Engineer: This site on a NADAR domain-containing protein mixes arginines and lysines with acidic residues and a tyrosine-bearing loop, so a binder has to accommodate both signs of charge while covering aromatic surface.

The target sequence is: MAIYFYSTREEPYGCFSNFSSHGFKVDGKWWPTSEHYFQAQKFAGTEHELVILKAQTPKMAAEFGRDRRRPLRSDWEEVKDEIMLQAVLHKFKTHIALKELLLATGDEEIIEDAPGDYYWGIGRDGSGRNQLGITLMQVRSLLRQSDTDK

The starting minibinder, 94 residues long, is: MRKERRERFREELREELLRLAREGKVEDMMDAILRIAKKYAGLSPKAAEKIKDRVSEYLRDLYMDLEEYLEEPKKLEEIVENIVDEVEEILEEQ

The predicted pose of the binder on its target:
């Protein structure tokens, strides 16, 4: 039995969306959403990172991040999965209610039902990679192991 | 001529994506992109995967906010042009 999520408005799993208002701190900076963090890392170490950090909404952060006039780091395609893993890990470590909800999914498959996204979601026809769902399941395992080791 | 063929590719893809957006058929855009790419340049499985990966960010935004894009023609034209640019880059590299 699979868990599907997409919109932040859905209960209880809308908070799995990168657009959810569950911020976190990395290296002294407060990131308003995992989307802000993810998009800004496309330009890590440049002034464009700060522009995206300061975006008023995750939608604006995404718009800024896909602007082809900004100098995308040359290794982006090699690192984007690890960067998403770090964004999601920070988010779920920071918010105990989110961590508890994620762990409560047990071993169920987690699927981003994003009809327009064939990389992070499953796309309209279900053929997409579901990479965000895979990332969430990876974070679930990491957090479960961390609790066991205490 | 390679330049003329590239210009026809860009024009056909742009017009088809604009048509699909205006008809509310964003869900059909990926199939259209892959079909037109194959028509003009052929399409290796690796290039097809790259197109899906790179274009998805734009299609996600269009799917989420289509009404906003339809109200702002310049914004719609800009995101469509970005998609055309991404696809062209991938086809040139295959």
């Amino acid at each position: 039995m699979a868990i599907y999520f997409y919109s932040t408005r859905e209960e209880p799993y809308g908070c799995f969306s990168n657009f959810s208002s569950h911020g976190f701190k990395v290296d002294g900076k407060w990131w308003p959403t995992s989307e802000h963090y993810f998009q800004a890392q496309k330009f890590a170490g440049t002034e464009h990172e700060l522009v995206i950090l300061k975006a008023q909404t995750p939608k604006m952060a995404a718009e800024f991040g896909r602007d082809r006039r900004r100098p995308l780091r040359s290794d982006w395609e090699e690192v984007k999965d690890e960067i998403m893993l770090q964004a999601v890990l920070h988010k779920f470590k920071t918010h105990i209610a989110l961590k508890e909800l994620l762990l409560a999914t047990g071993d169920e498959e987690i699927i981003e039902d994003a009809p327009g996204d064939y990389y992070w979601g499953i796309g309209r026809d279900g053929s997409g990679r579901n990479q965000l769902g895979i990332t969430l399941m990876q974070v679930r395992s990491l957090l479960r192991q961390s609790d066991t080791d205490k | 001529m390679r330049k003329e063929r590239r210009e026809r590719f860009r024009e056909e893809l742009r017009e088809e994506l604009l048509r699909l957006a205006r008809e509310g058929k964003v869900e059909d855009m990926m199939d259209a992109i892959l079909r037109i790419a194959k028509k003009y340049a052929g399409l290796s499985p690796k290039a097809a995967e790259k197109i899906k990966d790179r274009v998805s960010e734009y299609l996600r935004d269009l799917y989420m906010d289509l009404e906003e894009y339809l109200e702002e023609p310049k914004k719609l034209e800009e995101i469509v042009e970005n998609i055309v640019d991404e696809v062209e880059e991938i086809l040139e590299e295959q």

How do they meet?

Analyst: All structures and binding outcomes here are computed, not measured. The binder's helix 3 runs along the target's P115 to Y119 loop and past its K59, E63 and R66. Helix 2 reaches target Y118 and R124, while helix 4 faces target R68 and R69. Each step makes replacements in the best design so far, called the template.

Engineer: Binder D65 forms a salt bridge with target K59. Rate D65Y as positive, negative or null for affinity.

Analyst: Positive, most likely, and it becomes the template. The tyrosine gives up the salt bridge but still rests against K59, perhaps suiting the lysine's hydrocarbon stem. Elsewhere, binder D31 gains a salt bridge with target R124.

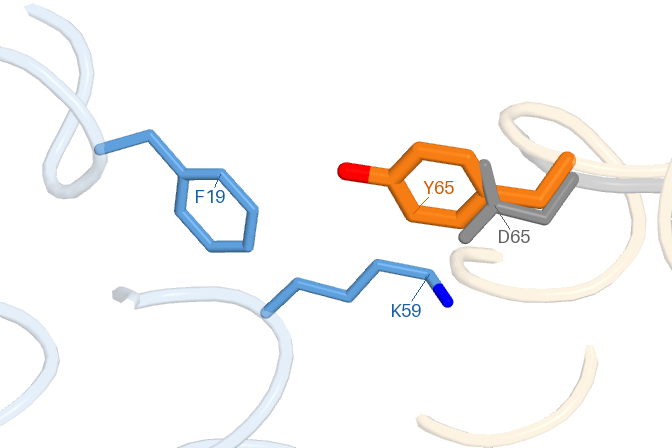
D65Y beside target F19 and K59, with the old side chain gray, the new one orange and target residues blue. Throughout, dashed lines are the polar contacts of just the one model drawn; only those that persist from model to model count as bonds in the text.

Engineer: Binder E49 pairs with target R129, and binder R54 grazes target E77. Suppose E49Q+R54H were introduced. What would happen to binding?

Analyst: Probably little change, so the template stays. Q49 only brushes R129, while H54 settles against E77. Either the loss and gain offset each other, or neither matters much.

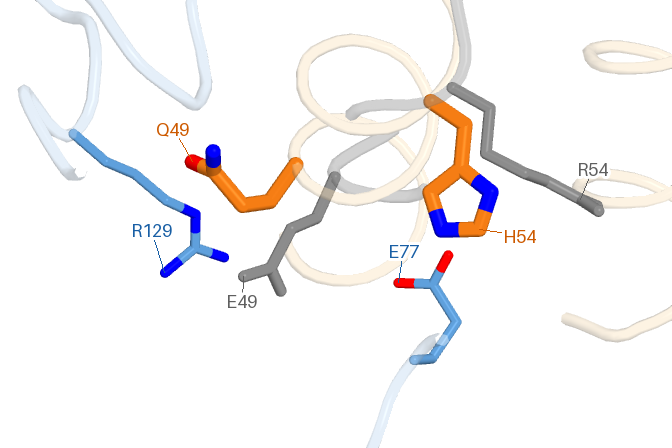
E49Q+R54H with target E77 and R129.

Engineer: Binder D53 lies against target Y119 and pairs with target R129. Explain whether D53K gains or loses affinity.

Analyst: It is predicted to lose a great deal, and is dropped. The lysine keeps the Y119 contact and reaches target E77 and K80, but the salt bridge is gone. Putting a positive charge where R129 had an acidic partner is the likely cost.

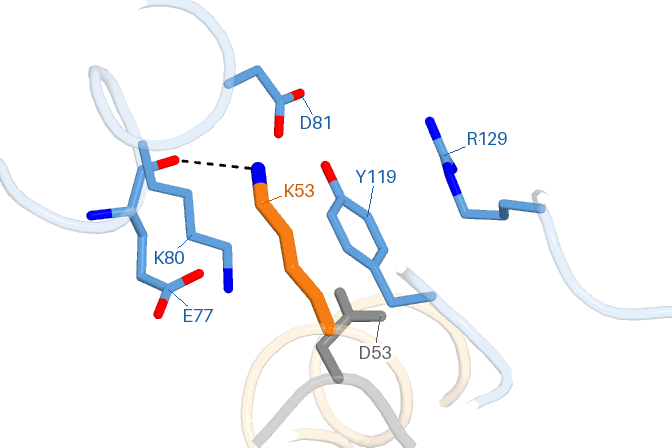
D53K among target E77, K80, D81, Y119 and R129.

Engineer: Binder S56 touches target D117 and hydrogen-bonds to the backbone of target Y118. Binder R60 bridges target E112 and D117. Which binds more tightly, S56K+R60V or the template?

Analyst: The template, by a wide predicted margin. The variant cannot be placed reliably on the target. Lysine may be too long for the serine's space, and valine cannot pair with the acids, but this step cannot separate those effects.

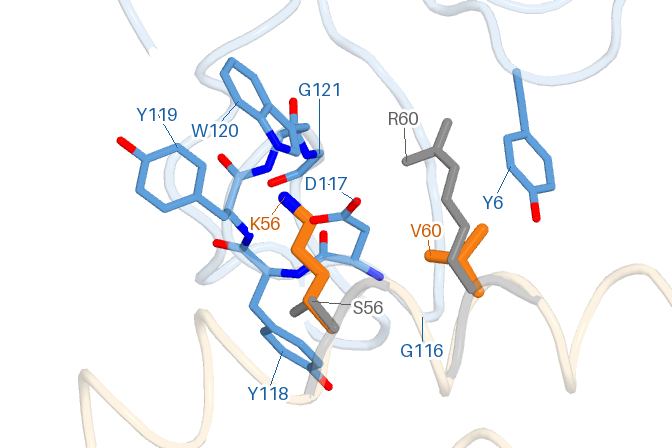
S56K+R60V laid onto the earlier design's pose, near target Y6 and G116 through G121.

Engineer: Binder Y69 hydrogen-bonds to target R66. Is it fair to say Y69R outperforms the template?

Analyst: No, it is expected to underperform, so tyrosine stays. The arginine finds no lasting partner, and binder Y58 loses its hydrogen bond to the R66 backbone. Another positive charge may be unwelcome along this basic stretch of the target.

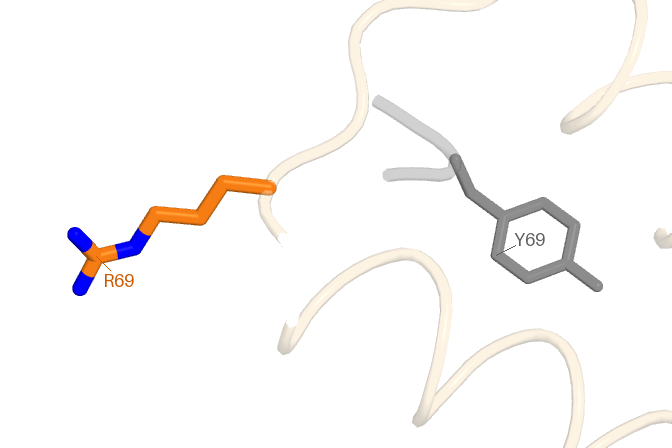
Y69R, with the old binder laid onto the new pose and no target residue close enough to draw.

Engineer: Binder E27 leans on target R124 and shares a backbone hydrogen bond with it. Is E27D positive, negative or null for affinity?

Analyst: Positive, by prediction, and it joins D65Y in the template. The shorter aspartate keeps the same charge and both interactions, while binder M64 loses touch with target Y6. These contacts do not explain the gain.

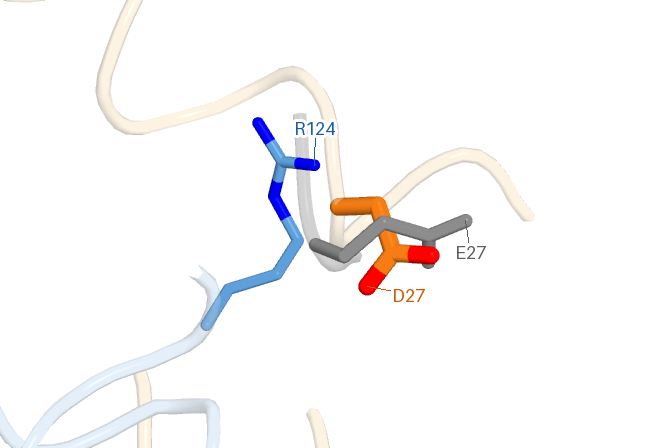
E27D beside target R124.

Engineer: Binder L59 touches target G116, and binder Y63 covers target P115 and G116. What would L59F+Y63E do to binding?

Analyst: Probably very little, and it is not adopted. F59 only skims G116. The new glutamate pairs with target R124, as does binder D27, but binder D31 loses that pairing and binder M30 leaves target Y118. The contacts seem to be traded without net benefit.

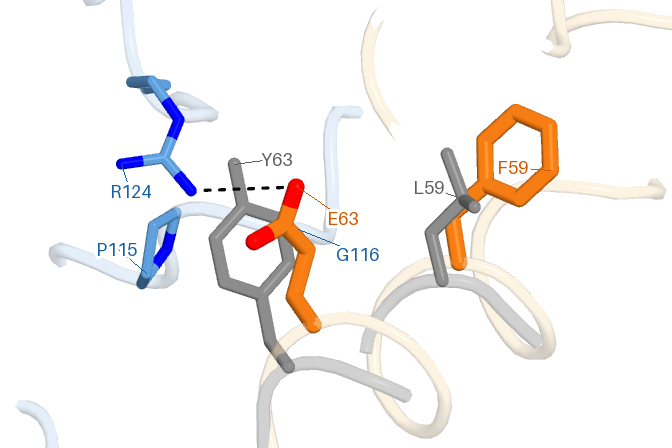
L59F+Y63E with target P115, G116 and R124.

Engineer: Binder E86 makes a salt bridge with target R68. Does E86H gain or lose affinity?

Analyst: Neither; modelled affinity is conserved, and the template stands. Histidine hardly reaches R68. Binder D85 and E89 also lie by that arginine, which may make one acid dispensable.

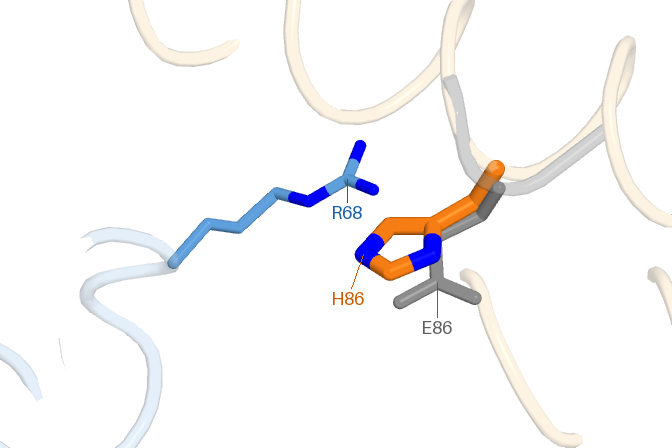
E86H beside target R68.

Engineer: Binder E57 pairs with target K42 and lies along target R66, while binder Y63 covers target P115 and G116. Compare E57W+Y63L with the template: which binds more tightly?

Analyst: The template is predicted to bind far more tightly, and the variant has no dependable pose. Tryptophan removes the charge facing K42 and adds considerable bulk. That is a plausible cause, though Y63L may contribute.

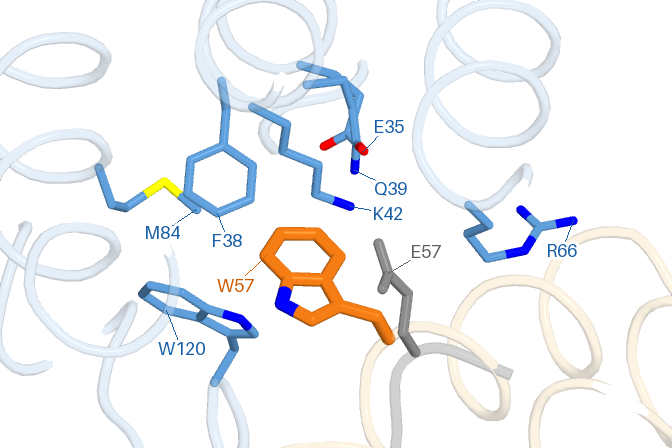
E57W amid target residues including Q39, K42, R66 and W120.

Engineer: Binder M30 rests against target Y118. Would you say M30A outperforms the template?

Analyst: No, its computed binding is much weaker, so methionine stays. Alanine makes no sustained target contact, and binder K52 loses a hydrogen bond to target S127. The tyrosine ring probably needs a nonpolar partner long enough to reach it.

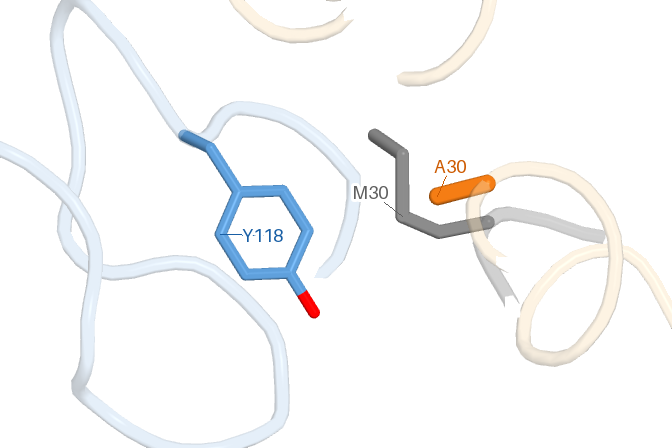
M30A beside target Y118.

Engineer: Binder R60 bridges target E112 and D117, and binder Y69 now just grazes target R66. Rate R60L+Y69Q for affinity.

Analyst: Strongly negative, most likely, and it is discarded. No trustworthy bound arrangement emerges. Leucine would leave both target acids without their binder partner, which seems a larger loss than the tyrosine's light contact, although neither replacement is isolated.

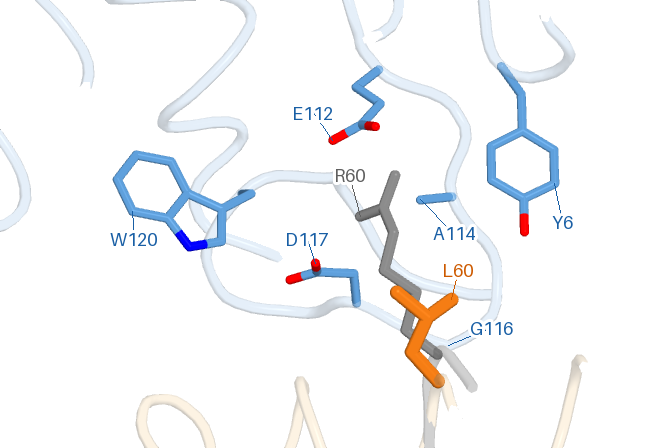
R60L with target Y6, E112, A114, G116, D117 and W120.

Engineer: Binder K52 lies against target Y118 and hydrogen-bonds to target S127, while binder R60 holds those same two acids. Suppose K52F+R60K were introduced. What then?

Analyst: Binding would probably weaken sharply, so the template is kept. The variant's placement is uncertain. Lysine preserves the charge at 60 but lacks arginine's broad, forked head, which may be needed to span two acids. Phenylalanine at 52 has no hydrogen-bonding side chain and could also be responsible.

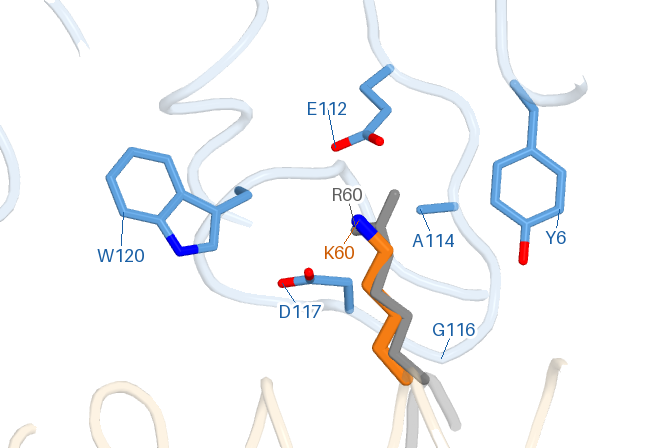
R60K among target residues including E112, D117 and W120.

Engineer: Binder D31 pairs with target R124. Explain whether D31G gains or loses affinity.

Analyst: Neither, by prediction, and D31 is retained. Glycine has no stable contact with the target, so this salt bridge appears dispensable, perhaps because binder D27 still engages R124.

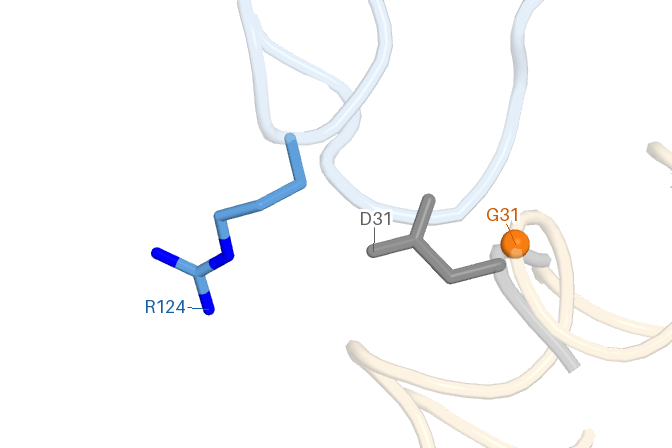
D31G beside target R124.

Engineer: Binder S56 sits against target D117 and bonds to the target's Y118 backbone. Which binds more tightly, S56D or the template?

Analyst: The template, and the computed gap is large. The variant finds no convincing pose. Aspartate would bring a negative charge against D117. Since the variant with lysine here also fares poorly, the position probably calls for something small and neutral.

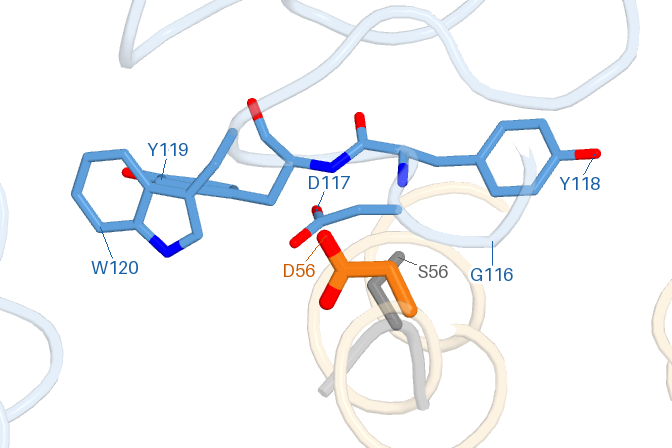
S56D laid onto the earlier design's pose, beside target G116 through W120.

Engineer: Binder D61 pairs with target R66 and sits near target E63, while binder D85 pairs with target R68. Does D61G+D85E outperform the template?

Analyst: Yes, it is expected to, and both replacements carry forward. G61 scarcely meets R66, but binder E57 now forms a salt bridge and a backbone hydrogen bond with that arginine. E85 keeps its pairing with R68 and also lies against it. Relief of repulsion from target E63 and glutamate's longer reach could each contribute.

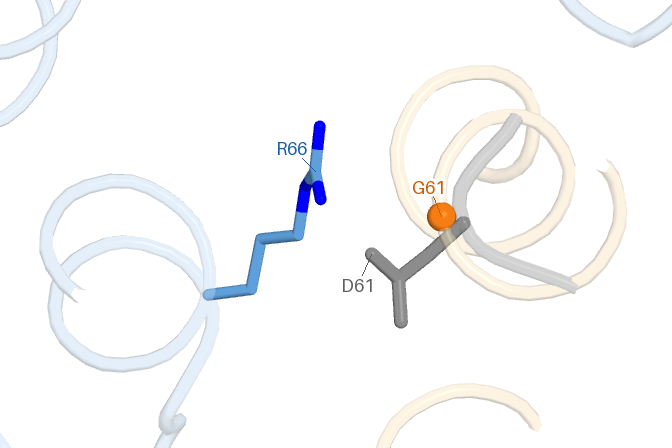
D61G beside target R66.

Engineer: Binder G61 only brushes target R66, and binder Y63 rests on target P115. Rate G61L+Y63H as positive, negative or null.

Analyst: Positive, most likely, making it the new template. Leucine fits against target E63 and R66, plausibly filling space without restoring the repulsion. Histidine keeps the P115 contact and also touches and hydrogen-bonds to target Y6. Either replacement could account for the gain.

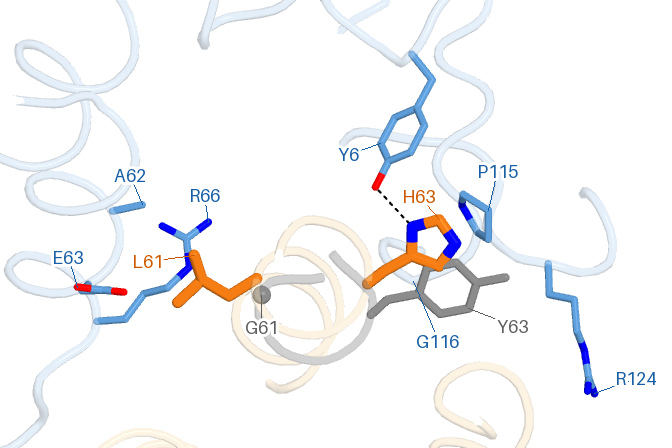
G61L+Y63H among target residues including Y6, E63, R66 and P115.

Engineer: Binder H63 now touches target Y6 and P115, with a hydrogen bond to Y6. What would H63S do to binding?

Analyst: Probably little at all, so histidine stays. Serine makes only glancing contact with target Y6 and G116. The histidine's interactions therefore seem inessential, which points toward L61 in the previous gain without proving it.

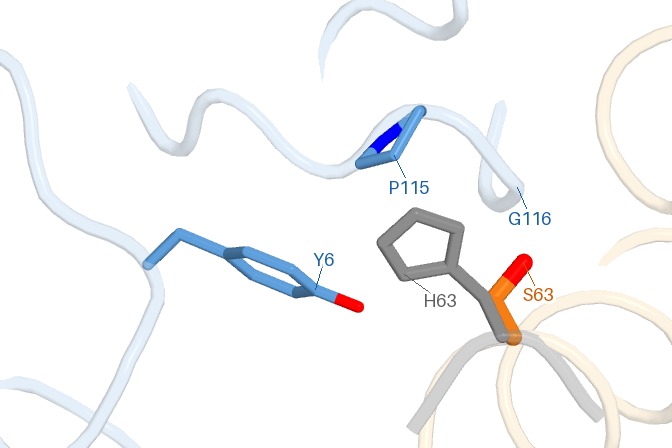
H63S with target Y6, P115 and G116.

Engineer: Which design is best overall?

Analyst: The one carrying E27D+D61L+Y63H+D65Y+D85E relative to the start. It is predicted to bind far better than the starting design, and its interface is modelled with confidence.

Its sequence is: MRKERRERFREELREELLRLAREGKVDDMMDAILRIAKKYAGLSPKAAEKIKDRVSEYLRLLHMYLEEYLEEPKKLEEIVENIVEEVEEILEEQ

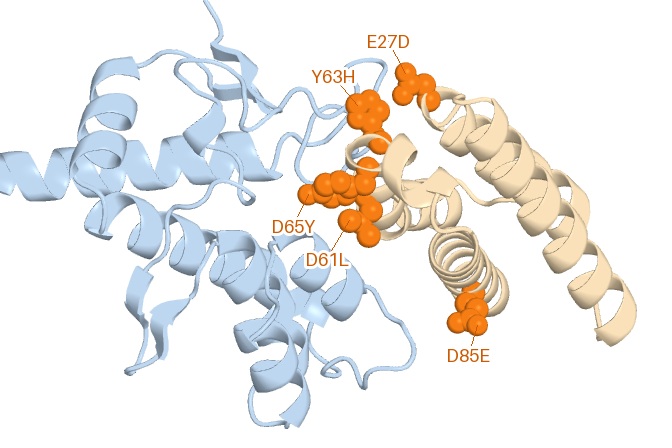
The whole final complex, with the target pale blue, the binder pale orange and side chains that differ from the start as orange spheres.

Engineer: What does this target want from a binder?

Analyst: The predictions favor a close fit around the target's D117, Y118 and Y119. On the binder, that means a long nonpolar side chain like methionine at 30, an acid at 53 facing target R129, and a small neutral hydrogen-bonding residue like serine at 56. They also favor arginine at 60 for target E112 and D117, and glutamate at 57 for target K42 and R66, although that evidence comes only from paired replacements.

Along the target's K59, E63 and R66, they favor uncharged bulk over aspartate, with tyrosine at binder position 65 and probably leucine at 61. A salt bridge is thus not always the best use of a position. Aspartate is preferred to glutamate at 27 for unclear reasons, and glutamate at 85 may help. Binder position 63 accepts several side chains, and the acid at either 31 or 86 can be spared.

The changes to avoid, on these predictions, are a positive charge at binder position 53 or 69, either charge at 56, trimming 30 to alanine, and probably giving up R60 or putting a large aromatic at 57.